Recognition of a Lacticaseibacillus metal transporter by a nanobody

The target is a truncated Mg2+ and Co2+ transporter protein from Lacticaseibacillus: MITCYQIQKQRNVQVATDDQANWIRVQSPLPQELQTLATKYGLPKTYVDAALDQHENARVEGLNPADDVPGLIVLRYPIEMTNEMGFRQFNTVPLTMILLADRVITVMDHPLQAFDDLAEQKLSPKPEEFALELLWRVLH

The starting binder is a 116-residue nanobody: EVQLVESGGGLVQAGGSLGLSCSASGLRVRYNIMGWYRQAPGKQREFVARITSGGTTNYADTVKGRFTISRDNAKNTVYLQMNSLKPEDTAVYYCSSEGRFRLRYWGQGTLVTVSS

Structure prediction before any mutation:
Amino acid sequence: MITCYQIQKQRNVQVATDDQANWIRVQSPLPQELQTLATKYGLPKTYVDAALDQHENARVEGLNPADDVPGLIVLRYPIEMTNEMGFRQFNTVPLTMILLADRVITVMDHPLQAFDDLAEQKLSPKPEEFALELLWRVLH
Amino acid sequence: EVQLVESGGGLVQAGGSLGLSCSASGLRVRYNIMGWYRQAPGKQREFVARITSGGTTNYADTVKGRFTISRDNAKNTVYLQMNSLKPEDTAVYYCSSEGRFRLRYWGQGTLVTVSS
């Protein structure tokens, strides 16, 4: 599922298309959904593979502004699950952020209430800044 | 090293058309905000047109409907098609890029002269 937001100084607005958005939120995507974005924005294959890999390690790539690739940040986010025996346990899932000059693409193959809440809260309208706010809030 | 190289400037009669090109190296136009600015003699540099990483375009009011910015991501090139040119469009035209963290580069400029 792809949800598009325009993060503005006073409020955040959900928008109809990724062209209008500075935050493209990809939650539990079908493979074609992510591939369509990757083709449109020229995302490196290794970034797409990382975003879909449930075992991907936390890492960063392309954060030097002079690099000619997008920025990549991969984190492990803890989730609470009920196992096959009916017990509660914590597992981790990857959260991937891809940074372009004017927008951020986030990918997580799991619902994330913290992002639902943040979409309703004041964020910096600058992509590099609100990406860090998203990271900070998730890691807290 | 980032380089932006403009070409296509020249002398054209009022009412005519001219196409500018900006060839980029050391960055990918598809990941950046690309734009055109111009500076007429004795004036400050002013915004002309911009294309975002998603392909959305914006124009200065003085050029809307006459100028078109476009890009070819495979050729790593940005274009400015200028139609219905006026003497007041006479300026040096600069290609620009804005990347992540507001990192900005400029081309050397190409002169466009519109004669009446």
């Amino acid at each position: 599922m792809i949800t598009c937001y325009q993060i503005q100084k006073q409020r955040n607005v959900q928008v109809a298309t990724d062209d209008q958005a500075n935050w493209i939120r990809v939650q539990s995507p079908l493979p074609q959904e992510l591939q369509t974005l990757a083709t449109k924005y020229g995302l490196p294959k290794t970034y797409v593979d990382a975003a879909l890999d449930q075992h991907e390690n936390a890492r960063v790539e392309g954060l030097n502004p002079a690099d000619d690739v997008p920025g990549l940040i991969v984190l492990r986010y803890p989730i609470e699950m009920t196992n096959e025996m009916g017990f509660r346990q914590f597992n981790t899932v990857p959260l991937t952020m891809i940074l372009l000059a004017d927008r951020v693409i986030t990918v997580m193959d799991h619902p994330l209430q913290a992002f639902d809440d943040l979409a309703e809260q004041k964020l910096s309208p600058k992509p590099e800044e609100f990406a860090l706010e998203l990271l900070w809030r998730v890691l807290h | 090293e980032v380089q932006l190289v403009e070409s296509g400037g020249g002398l054209v009669q009022a009412g005519g058309s001219l196409g500018l090109s900006c060839s980029a190296s050391g960055l990918r136009v598809r990941y950046n905000i690309m734009g055109w600015y111009r500076q007429a003699p004795g004036k400050q540099r002013e915004f002309v047109a911009r294309i975002t990483s998603g392909g959305t375009t914006n124009y200065a009011d003085t050029v809307k409907g006459r100028f078109t910015i476009s890009r070819d991501n495979a050729k790593n090139t940005v274009y400015l098609q200028m139609n219905s040119l006026k003497p007041e469009d006479t300026a040096v035209y600069y290609c620009s890029s804005e990347g992540r963290f507001r990192l900005r580069y400029w081309g050397q400029g190409t002169l466009v002269t519109v004669s009446s």

The site centers on target loop residues G42, G62, D68 to P70, A101 and D102, along with strand residues L99 and L100 and helical residues Y41, P65 and E128. All three binder loops, CDR1 to CDR3, reach it. Numbering runs sequentially along each chain and follows no antibody scheme. The structures are models, and every effect on binding is predicted rather than measured. Each variant is made from and compared with the reference, the best design so far.

R100Y, in CDR3, is far inferior by the score. The arginine hydrogen-bonds to the backbone of target G62, N64 and V69 and lies against target L99 and L100. Tyrosine bonds to target G62 and G71 but loses N64, V69 and L100. A rigid ring probably cannot replace a flexible side chain whose tip donates hydrogen bonds in several directions.

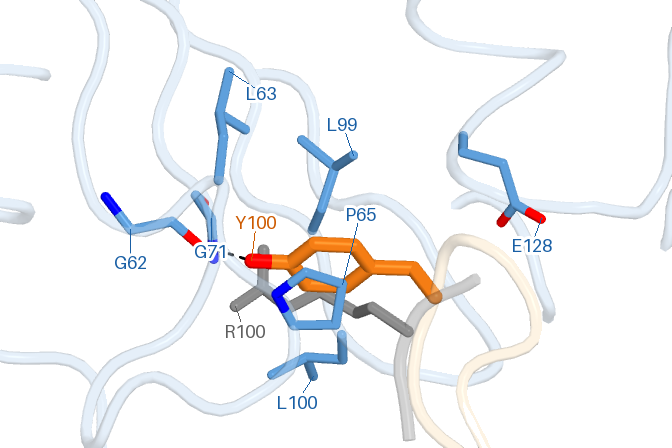
R100Y near target G62, G71, L99 and L100, with the old side chain gray, the new one orange and target residues blue. Here and below, any dashes link polar atoms that lie close in one sampled model; only those that persist from model to model count as bonds in the text.

G99N, also in CDR3, outperforms the starting design in silico and becomes the reference. Glycine grazes target A101, and asparagine only brushes A101 and D68, so the benefit may be indirect. In CDR1, binder N32 and the R28 backbone gain hydrogen bonds to target D68, and binder I33 settles against target A101, although binder R28 and Y31 lose some packing.

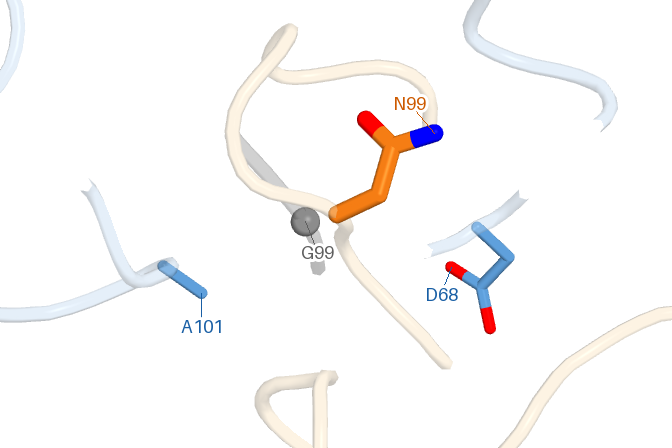
G99N beside target D68 and A101.

L27V/R102S, spanning CDR1 and CDR3, is expected to reduce affinity. Either residue at binder position 27 scarcely meets target D68. Binder R102 forms a salt bridge with target E128 and a hydrogen bond to the target A101 backbone, whereas serine holds no lasting contact. Binder R100 picks up a bridge to E128, apparently without making up the loss.

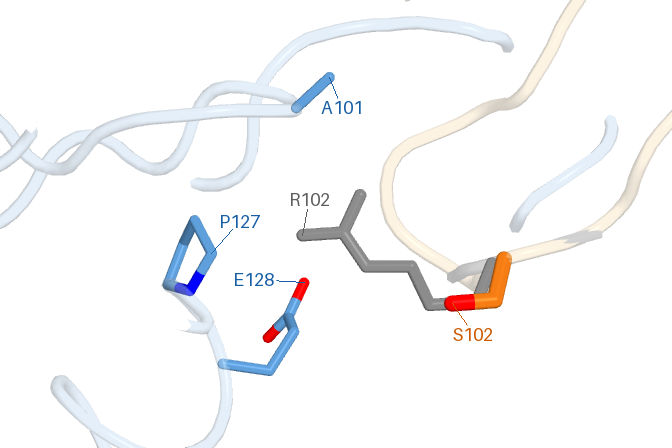
R102S with target A101, P127 and E128.

R102L alone is computed to be unfavorable. Like serine, leucine makes no stable contact with the target. This isolates the cost of replacing the arginine and suggests that hydrophobic bulk is no substitute for its reach and positive charge beside target E128.

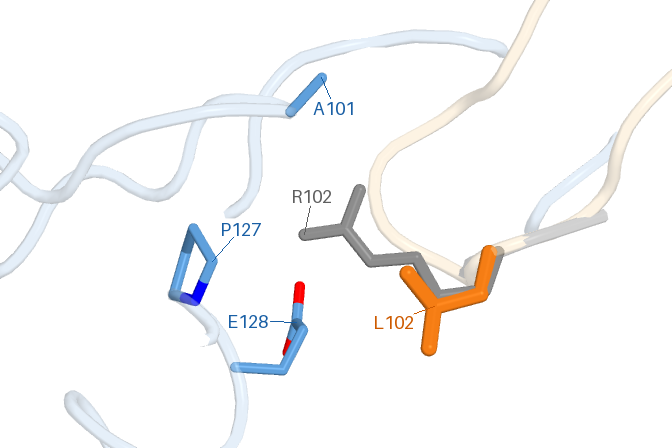
R102L with target A101, P127 and E128.

S53H, in CDR2, underperforms in silico. Serine hydrogen-bonds to target D102; histidine instead bonds to the target Y41 backbone and rests against Y41 and L100. The added contact brings no benefit, perhaps because a polar ring suits this partly hydrophobic patch too poorly to repay the lost bond.

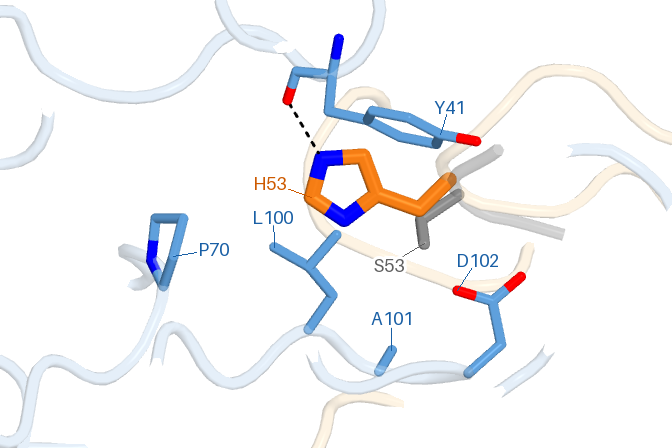
S53H among target Y41, L100 and D102.

I33P/S53R, in CDR1 and CDR2, is computed to be strongly unfavorable. In the reference, binder I33 lies against target A101 and D102, and binder S53 bonds to D102. The variant cannot be placed reliably on the target. Proline may distort the backbone or arginine may crowd the site, but their effects cannot be separated.

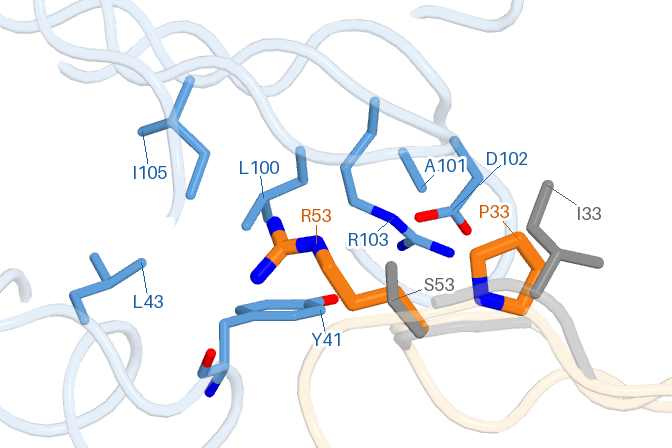
I33P/S53R laid onto the reference pose, near target Y41, A101, D102 and R103.

L103G, in CDR3, is inferior by the score. Leucine only skims target P65, and glycine keeps no consistent contact. Yet the binder shifts, losing hydrogen bonds from its R28 and N32 to target D68 and from its T52 to target D102. Glycine may loosen a loop that helps orient the whole nanobody.

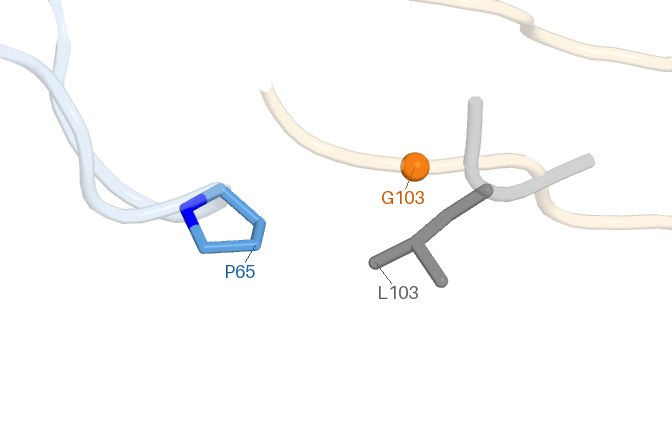
L103G beside target P65.

The CDR1 pair R28N/I33V is expected to reduce affinity. Asparagine retains the backbone bond to target D68, while its side chain bonds to the backbone of D68 instead of D67. The shorter valine hardly reaches target A101 and D102, which isoleucine covers. Lost packing is a plausible cause, though neither mutation is tested alone.

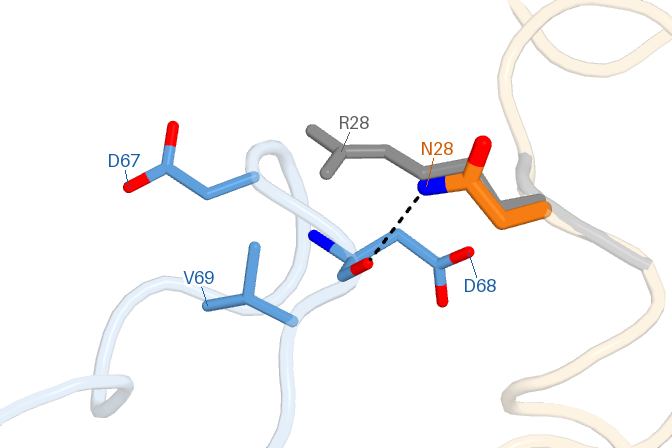
R28N with target D67, D68 and V69.

Y31L/N32K, also in CDR1, underperforms in silico. Tyrosine bonds to the target G42 backbone and lies across G42, V69 and P70; leucine meets target D68 and P70 but lacks that bond. Lysine turns the asparagine's hydrogen bond with D68 into a salt bridge, and binder R28 adds another. These charge pairs seem not to offset the missing tyrosine contacts and a lost bond from binder R100 to target V69.

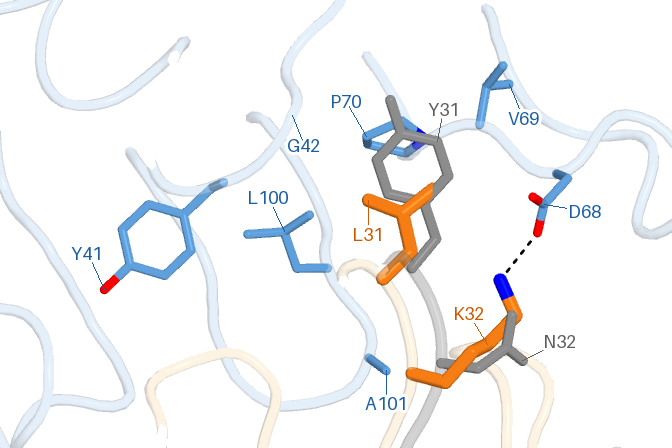
Y31L/N32K near target G42, D68, V69 and P70.

R100Q, in CDR3, is expected to reduce affinity sharply. Arginine's bonds to the backbone of target G62 and V69 and its packing along target L99 to A101 give way to glancing contacts. Binder N32 also releases target D68. As with tyrosine, hydrogen-bonding ability seems insufficient without arginine's length and charged tip.

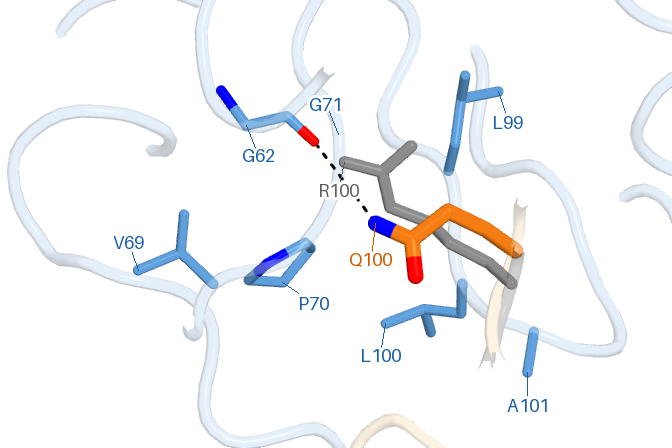
R100Q among target G62, V69, L99, L100 and A101.

Y31D/R102K, in CDR1 and CDR3, is far inferior by the score. No dependable arrangement of the complex emerges, so the new contacts are unknown. Aspartate removes the ring that covers target G42, V69 and P70 and may repel target D68. Lysine keeps its predecessor's charge but may not engage both target E128 and A101. Either could contribute.

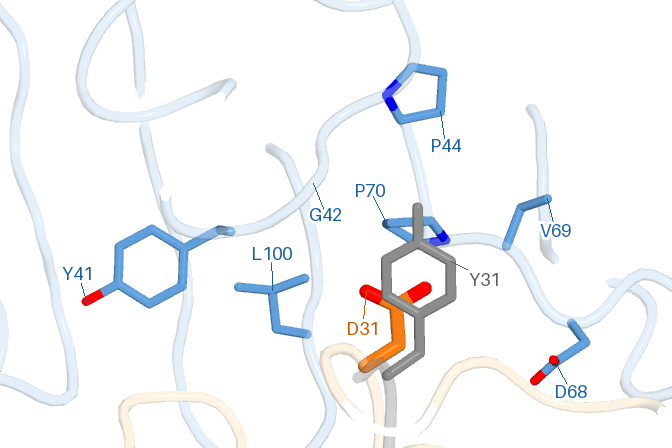
Y31D with target G42, D68, V69 and P70.

G54D/R102F, in CDR2 and CDR3, greatly underperforms in silico. Its placement on the target is also uncertain. Binder G54 lightly contacts target residues including D19 and D102, where an aspartate could bring crowding and repulsion, while phenylalanine cannot form arginine's salt bridge with target E128. The share of each is unresolved.

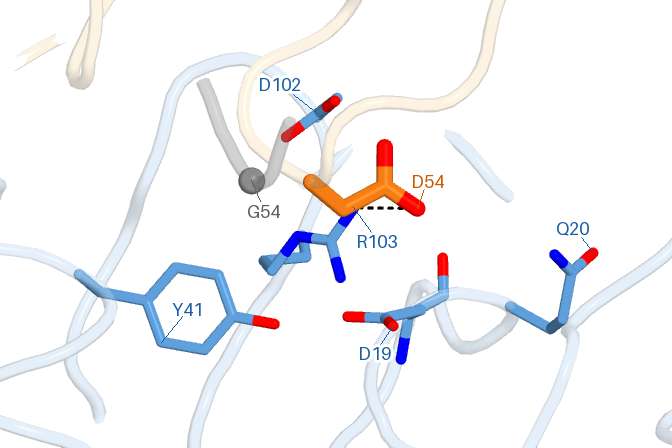
G54D near target D19, Y41, D102 and R103.

T52L, in CDR2, is computed to be favorable and joins G99N in the reference. Leucine gives up threonine's hydrogen bond to target D102 but still rests against that residue. Neighboring binder S53 gains contact with target Y41 and a backbone hydrogen bond to D102, so the benefit may come from better seating of the loop.

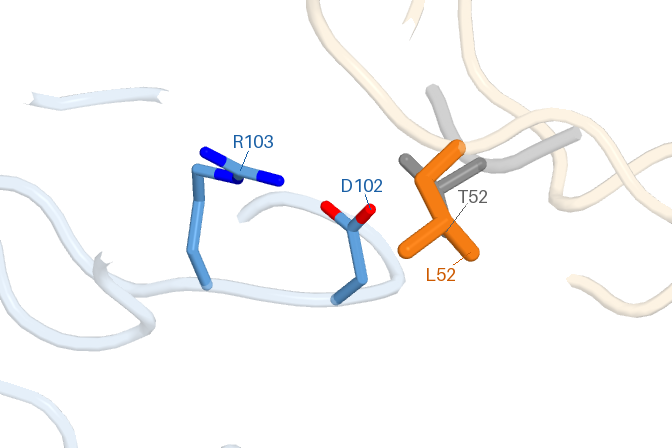
T52L beside target D102 and R103.

N32H/S53L, in CDR1 and CDR2, is superior by the score, and both mutations are carried forward. Histidine preserves the hydrogen bond to target D68, which binder Y31 now also contacts. Leucine sheds serine's side-chain bond to target D102 and its contacts with R103, but keeps the backbone bond to D102 and nestles among Y41, L100, A101 and D102. Binder L52 and R102 lose some packing. An aliphatic group may fit this patch better than the histidine tried at position 53, although the gain belongs to the pair.

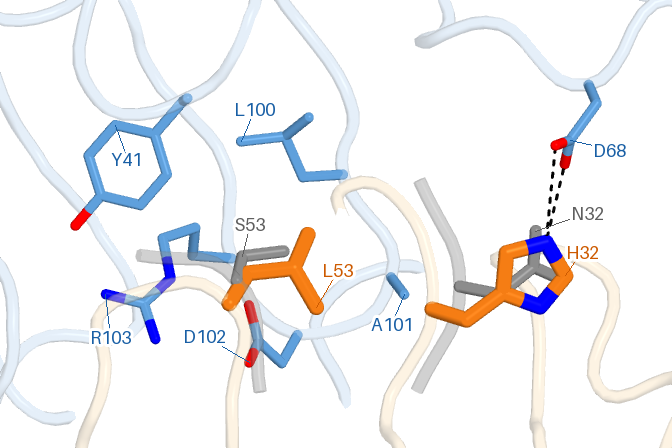
N32H/S53L with target Y41, D68, L100, A101 and D102.

L27Y/Y31S, in CDR1, is computed to be unfavorable. Binder position 27 stays at the margin of target D68. Serine bonds to D68 but abandons tyrosine's contacts with target G42, V69 and P70. Binder R28 gains a salt bridge to D68, while binder H32 loses its bond there and binder L53 leaves target L100. Removal of the ring at position 31 is the likelier cause, though it is not isolated.

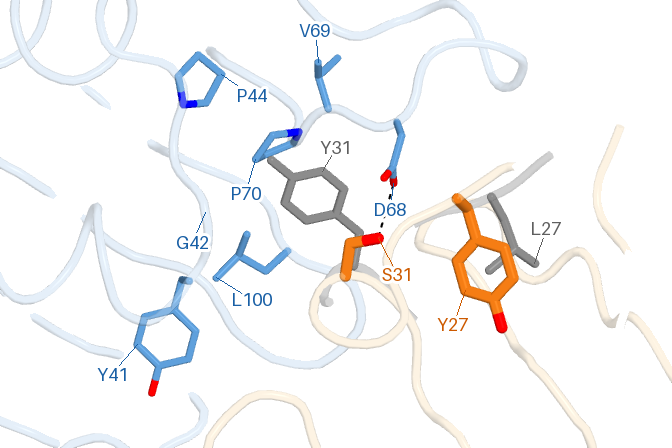
L27Y/Y31S near target G42, D68, V69 and P70.

The best design overall carries N32H/T52L/S53L/G99N, is far superior to the start by the score and has a confidently modeled interface: EVQLVESGGGLVQAGGSLGLSCSASGLRVRYHIMGWYRQAPGKQREFVARILLGGTTNYADTVKGRFTISRDNAKNTVYLQMNSLKPEDTAVYYCSSENRFRLRYWGQGTLVTVSS

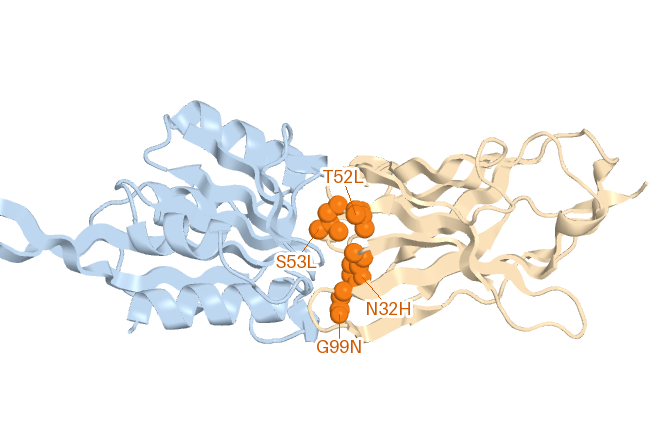
The final complex, with the target pale blue, the binder pale orange and side chains that differ from the start as orange spheres.

Against this target, the predictions favor arginine at two CDR3 positions: binder R100 to reach the backbone of target G62 and V69, and binder R102 to pair with target E128. In CDR1 they favor tyrosine at 31 over target G42 and P70, a hydrogen-bonding residue at 32 facing target D68, and isoleucine at 33, although this evidence comes from paired mutations. In CDR2 they favor leucine at 52 and, together with binder H32, leucine at 53 against target Y41 and L100. Asparagine is preferred to glycine at binder position 99 despite little direct contact.

The predictions argue against replacing either arginine, removing the ring at binder position 31, or placing histidine at 53 or glycine at 103. Proline at 33, arginine at 53 and aspartate at 31 or 54 are suspect, each belonging to a strongly unfavorable pair. Extra salt bridges to target D68 appear to be a poor trade for close packing and hydrogen bonds to the target's exposed backbone.